The target is a DJ-1/PfpI family protein from *Faecalibacillus intestinalis*, possibly one domain of a longer chain. The binder is a 63-residue minibinder.

Target sequence: MMKKAAIIIASGFEEGEALTIADIIKRAHLQCDLVGFEQEVKGGHEIIVRCDHILNETLLDYDMVILPGGYGGAEAMKNNPTLISYLQQTKKW

Starting binder sequence: MEFLAIIEDDDGPVYVVLDPETGRKYVADSEDDIPDDAEILVIAVAPDREEAREFARAIVEAD

The site on the target is largely greasy. Its helices supply I21, I24, I25, M77, I84 and L87, and the strand M64 to L67 runs alongside them. Charge is scattered around this surface: K3, K78 and K91 are basic, while E17, D61 and D63 are acidic. W93 adds an aromatic surface in a loop. The starting binder has no confidently modelled placement here, so its contacts can't be read at the outset.

Every structure here is a model, and every binding effect is a prediction computed from those modelled interfaces, not a laboratory measurement.

### A28V

A28V, applied to this binder, is predicted to yield a binder of the target equivalent to the baseline, which stays as it was. Residue 28 lies in the binder's strand 2. The original alanine has no reliable placement, and the new valine makes no lasting contact with the target. The extra bulk probably points away from the interface, which would fit the flat result.

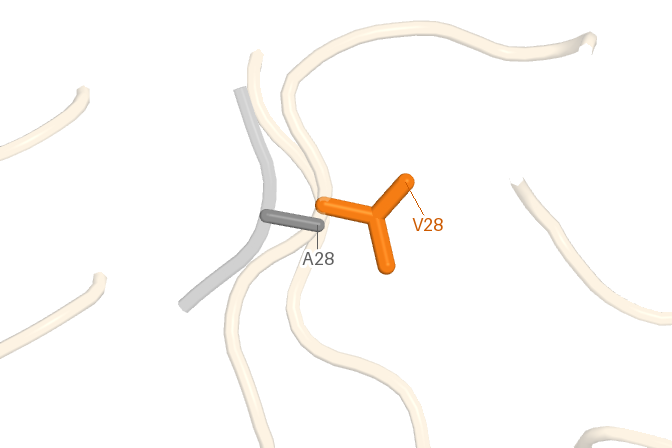
Close-up of A28V, with the old side chain in gray and the new one in orange (target residues are blue in these views); no target residue is close enough to be drawn. In every panel, a dashed line is a polar contact in that particular model; a bond that most other predictions lack is treated as absent in the text.

### E51R

The E51R variant's predicted affinity for the target decreases, so the baseline is kept. The change reverses the charge at position 51, in the binder's helix 2. Neither the old glutamate nor the new arginine is placed with confidence, so the contacts don't explain the loss.

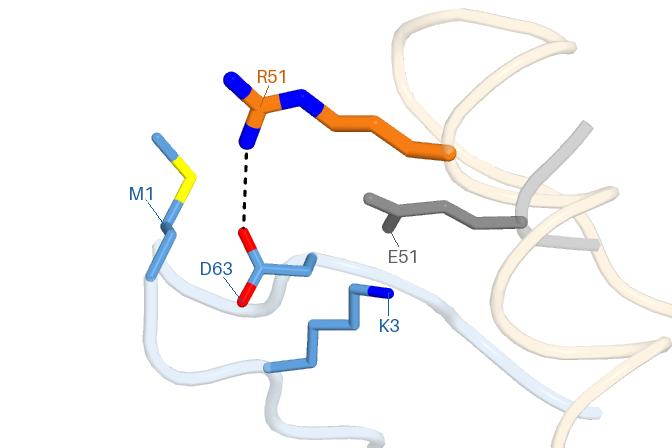
Close-up of E51R, with target residues M1, K3 and D63.

### L41T

Should the binder carry L41T, its affinity for the target is predicted to rise, and this variant becomes the baseline. Position 41 is in the binder's strand 3. The leucine has no confident placement, whereas T41 forms a backbone-to-backbone hydrogen bond with the target's G69. That bond doesn't involve the threonine side chain, so the contacts don't show why threonine in particular helps.

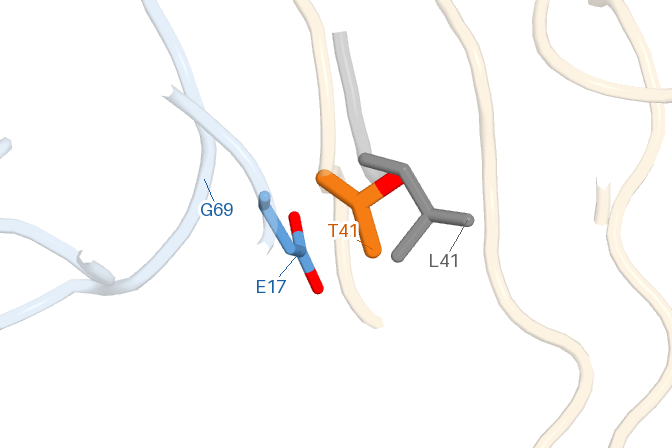
Close-up of L41T, with target residues E17 and G69.

### I6L, P47K and F55I

Looking at I6L, P47K and F55I together, the predicted binding verdict is unfavorable, and the baseline is unchanged. Before the changes, I6 in helix 1 rests against the target's I84 and Q88, P47 in a loop sits against W93, and F55 in helix 2 reaches I21, I25, M64 and I66. Afterwards none of the three new residues is confidently placed. The confident placement is lost, but the trio doesn't reveal which change is responsible.

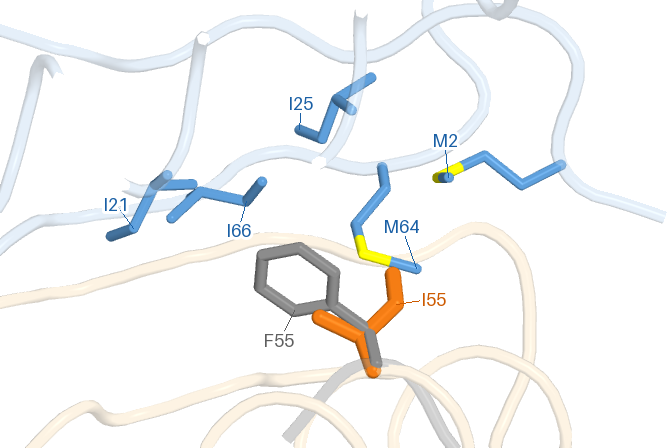
Close-up of F55I, with the variant laid onto the earlier design's pose and target residues M2, I21, I25, M64 and I66.

### A44I, V45Y and P47K

A44I, V45Y and P47K, applied together, are predicted to yield a much tighter binder of the target, which becomes the new baseline. In strand 3, A44 has only slight contact with the target's M64 and V65, while I44 lies firmly against M64 and I66. Y45 keeps the backbone hydrogen bond to V65 and adds side-chain contact with L67, L87 and T90. In the following loop, K47 still meets W93 and gains D63, both by contact and by a backbone hydrogen bond.

Elsewhere, the binder's E51 gains a salt bridge to K3, while F3 and I6 lose contacts. The larger side chains plausibly cover more of the greasy surface, though the gain belongs to the set.

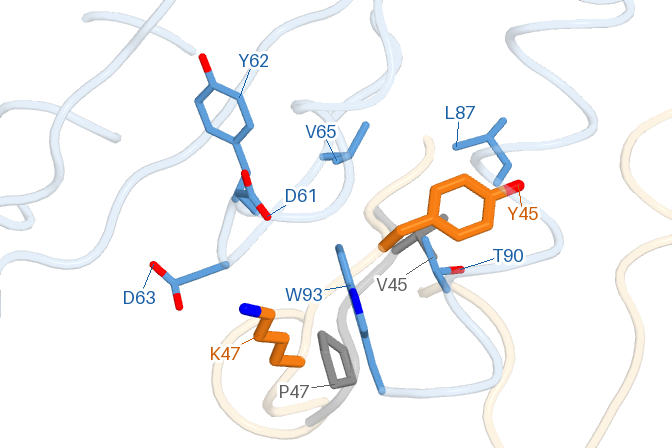
Close-up of V45Y and P47K, with target residues D61, Y62, D63, V65, L87, T90 and W93.

### I44A

The I44A variant's predicted affinity for the target decreases sharply, and the baseline keeps its isoleucine. This change tests position 44 alone. I44 presses against M64 and I66; A44 retreats to a marginal touch on M64 and V65. The likely reason is lost hydrophobic contact, since alanine is too short to fill the same space.

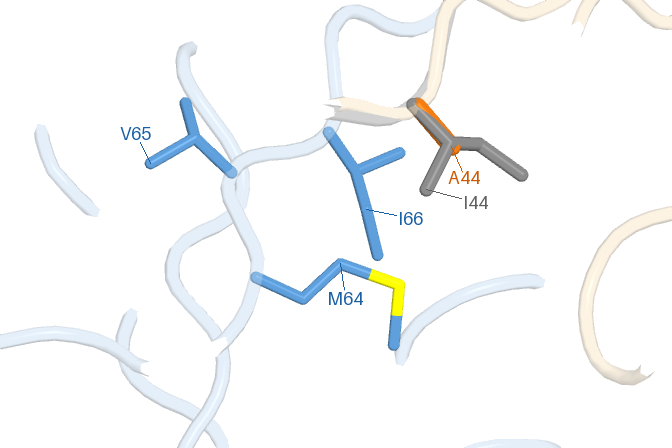
Close-up of I44A, with target residues M64, V65 and I66.

### M1F, L4V and I59P

Should the binder carry M1F, L4V and I59P, its affinity for the target is predicted to fall a long way, so the baseline stands. Positions 1 and 4 make no steady target contact before or after. I59, in helix 2, sits against I21 and I24, but P59 keeps only a faint touch on I24. The binder's I43 also loses contact with L67. Proline tends to disrupt helices, which makes I59P a plausible contributor, but it isn't tested alone.

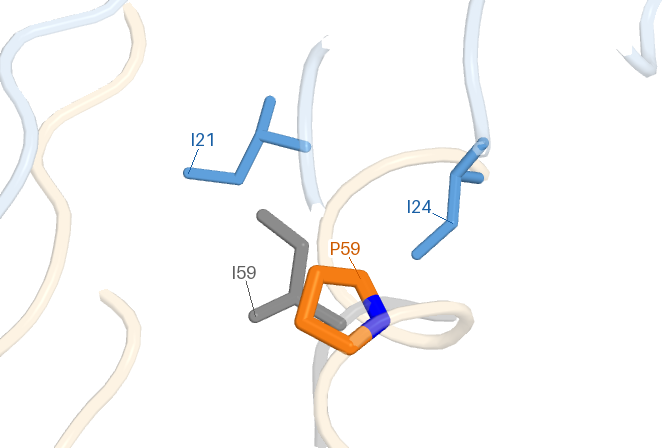
Close-up of I59P, with target residues I21 and I24.

### A5E, I6L and G12N

Looking at A5E, I6L and G12N together, the predicted binding verdict is favorable, and this variant becomes the baseline. In helix 1, A5 and I6 had no steady contact with the target. Now E5 forms a salt bridge with K78, and L6 lies against M77, K78 and I84. N12, in a loop, remains without steady contact, and I43 loses L67. An acid facing a lysine and a greasy side chain facing I84 both suit the surface, though the set doesn't separate their effects.

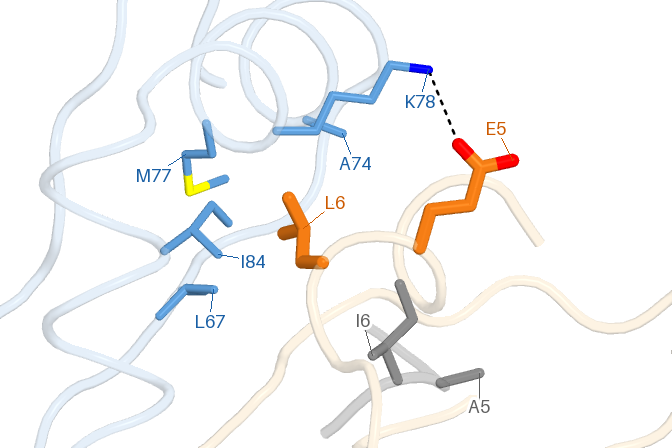
Close-up of I6L and A5E, with the old binder laid onto the new pose and target residues L67, A74, M77, K78 and I84.

### F55Y

F55Y, applied to this binder, is predicted to yield a binder of the target equivalent to the baseline, which is retained. F55 in helix 2 touches I21, I24, I25, M64 and I66. Y55 keeps I25 and M64, gives up the other three, and picks up A28 and L30. Nearby, I43 regains L67 and I59 adds I21. These exchanges may roughly cancel out.

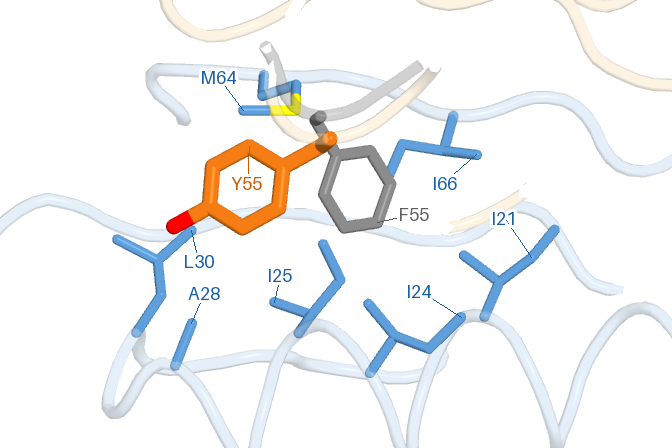
Close-up of F55Y, with target residues I21, I24, I25, A28, L30, M64 and I66.

### A46F

The A46F variant's predicted affinity for the target decreases, and the baseline keeps alanine. A46, in strand 3, sits snugly against M64. F46, despite its size, makes only slight contact with D63, M64 and W93. The space here is probably too tight for a large ring.

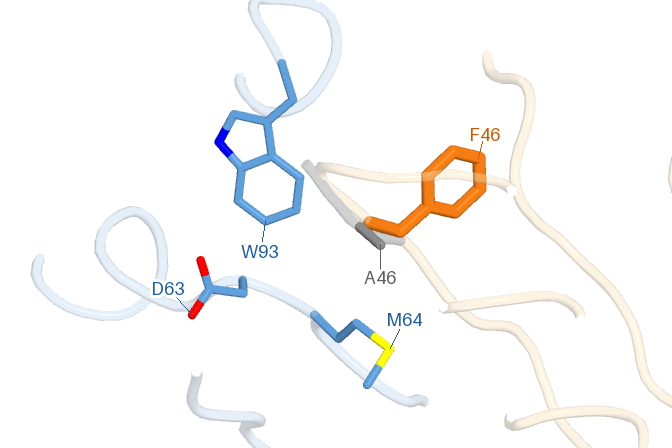
Close-up of A46F, with target residues D63, M64 and W93.

### F55I

Should the binder carry F55I, its affinity for the target is predicted to rise, and the baseline now takes isoleucine. This time the change is tested alone. I55 keeps contact with I25 and M64 but gives up I21, I24 and I66, while the neighboring I59 gains I21. The residue itself touches less of the target, so the contacts don't clearly explain the improvement.

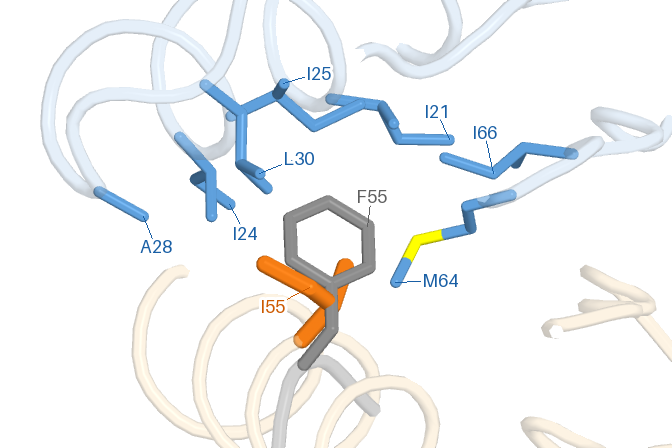
Close-up of F55I, with target residues I21, I24, I25, A28, L30, M64 and I66.

### E2D, E8K and E31P

Looking at E2D, E8K and E31P together, the predicted binding verdict is neutral, and the baseline carries on unchanged. All three positions lie in binder loops without steady target contact. D2 gains a faint touch on K78, while K8 and P31 gain nothing. The side chain of N12 now hydrogen-bonds to the backbone of T90, with no predicted net benefit for the set.

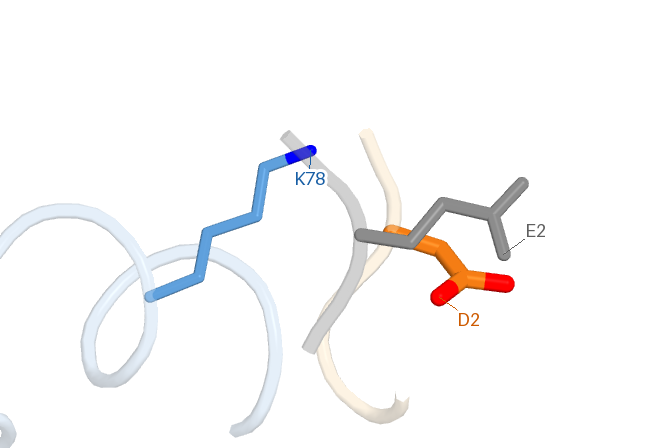
Close-up of E2D, with target residue K78.

### A46L

A46L, applied to this binder, is predicted to yield a much looser binder of the target, so alanine stays in the baseline. A46 rests against M64; L46 has no confident placement at all. As with phenylalanine, the added bulk is probably poorly accommodated.

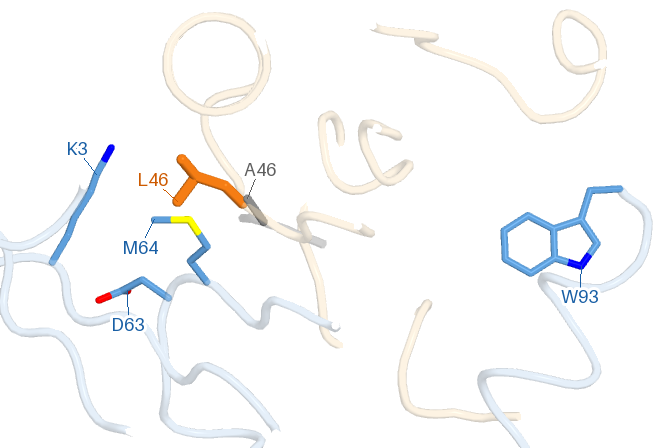
Close-up of A46L, with target residues K3, D63, M64 and W93.

### D10E, A46G and K47Y

The predicted affinity of the D10E, A46G and K47Y variant decreases sharply, and the baseline is kept. D10, in a loop, loses its slight touch on K91. G46 has only marginal contact with D63 and M64, where A46 sat firmly on M64. K47's side chain hydrogen-bonds to the backbone of Y62, and the residue also contacts W93; Y47 loses both but keeps its backbone bond to D63. The whole binder shifts, so the loss can't be pinned on one change.

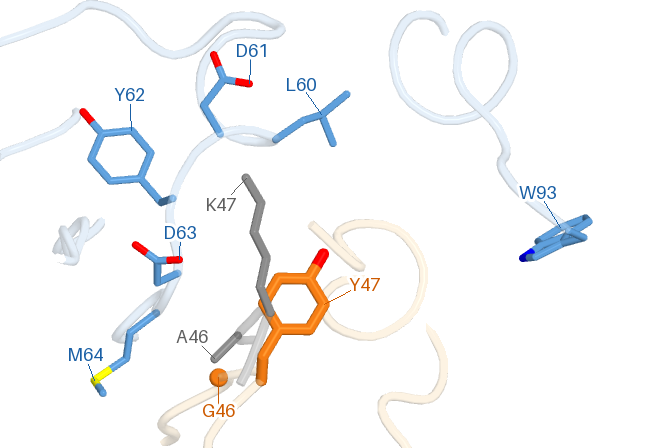
Close-up of K47Y and A46G, with target residues L60, D61, Y62, D63, M64 and W93.

### D9A, Y26F and E51L

Should the binder carry D9A, Y26F and E51L, its affinity for the target is predicted to hold steady, and the baseline doesn't change. A9 loses a faint touch on K91, and position 26 has no steady contact either way. E51 gives up its salt bridge with K3, while L51 settles against L30 and M64. Greasy contact may compensate for the lost charge pairing.

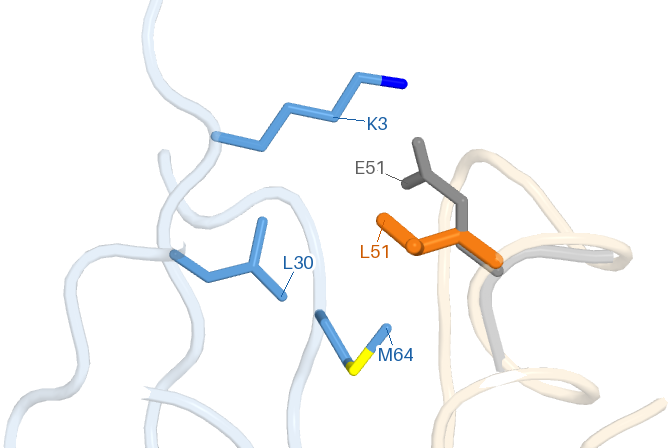
Close-up of E51L from the three-change variant, with target residues K3, L30 and M64.

### E51L

Looking at E51L alone, the predicted binding verdict is neutral, and the baseline remains in place. The same exchange appears: the salt bridge with K3 goes, and contact with L30 and M64 arrives. I55 loses I25. The result again fits a trade between charge pairing and hydrophobic contact.

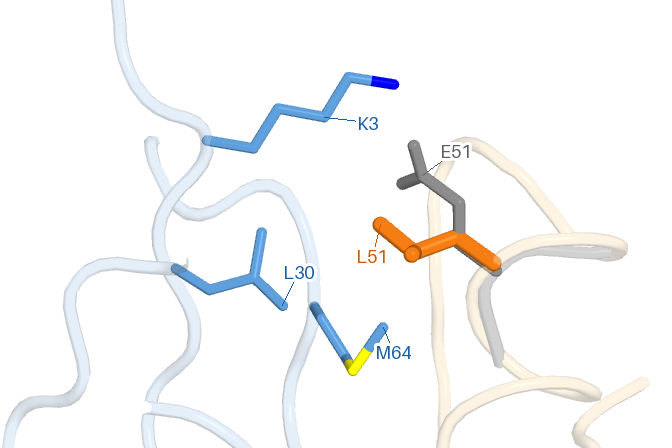
Close-up of E51L as a single change, with target residues K3, L30 and M64.

### The final design

The best design is the one that took in F55I, on top of L41T, the A44I set and the A5E set. It is predicted to bind far better than the starting binder, through a confidently modelled interface.

Final binder sequence: MEFLELIEDDDNPVYVVLDPETGRKYVADSEDDIPDDAEITVIIYAKDREEAREIARAIVEAD

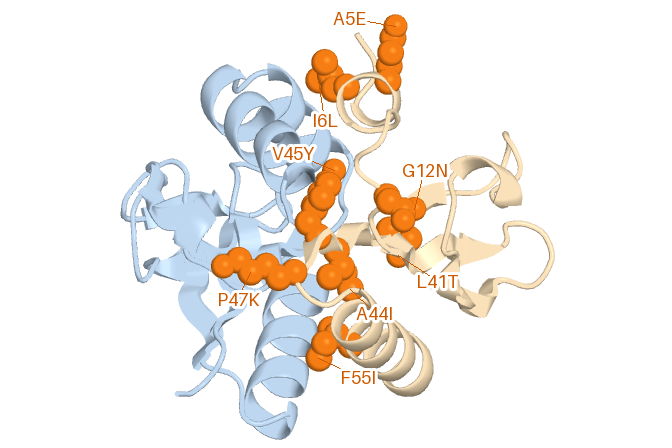
The whole final complex, with the target in pale blue, the binder in pale orange, and the side chains that differ from the start as orange spheres.

### What this target wants from a binder

The predictions favor a binder strand running along the target's M64 to L67, held by backbone hydrogen bonds from I43 and Y45. Position 44 needs a bulky greasy side chain against M64 and I66; cutting it back to alanine is costly. Position 46 wants alanine: phenylalanine and leucine both weaken predicted binding, and glycine appears only in a losing set.

Helix 2 should offer aliphatic side chains to the target's I21, I24, I25 and M64. At position 55 isoleucine is favored over phenylalanine, with tyrosine no better than phenylalanine. Proline at 59 is best avoided, though it was tried only alongside other changes.

Around this core, charge should match the target. E5 pairs with K78, and K47 sits beside D63 and W93, but neither is proven alone, and P47K appears in both a losing and a winning set. At position 51, glutamate facing K3 and leucine facing L30 and M64 are predicted to serve equally well, while arginine weakened the starting design. Changes at positions that don't reach the target, such as 28, offer little.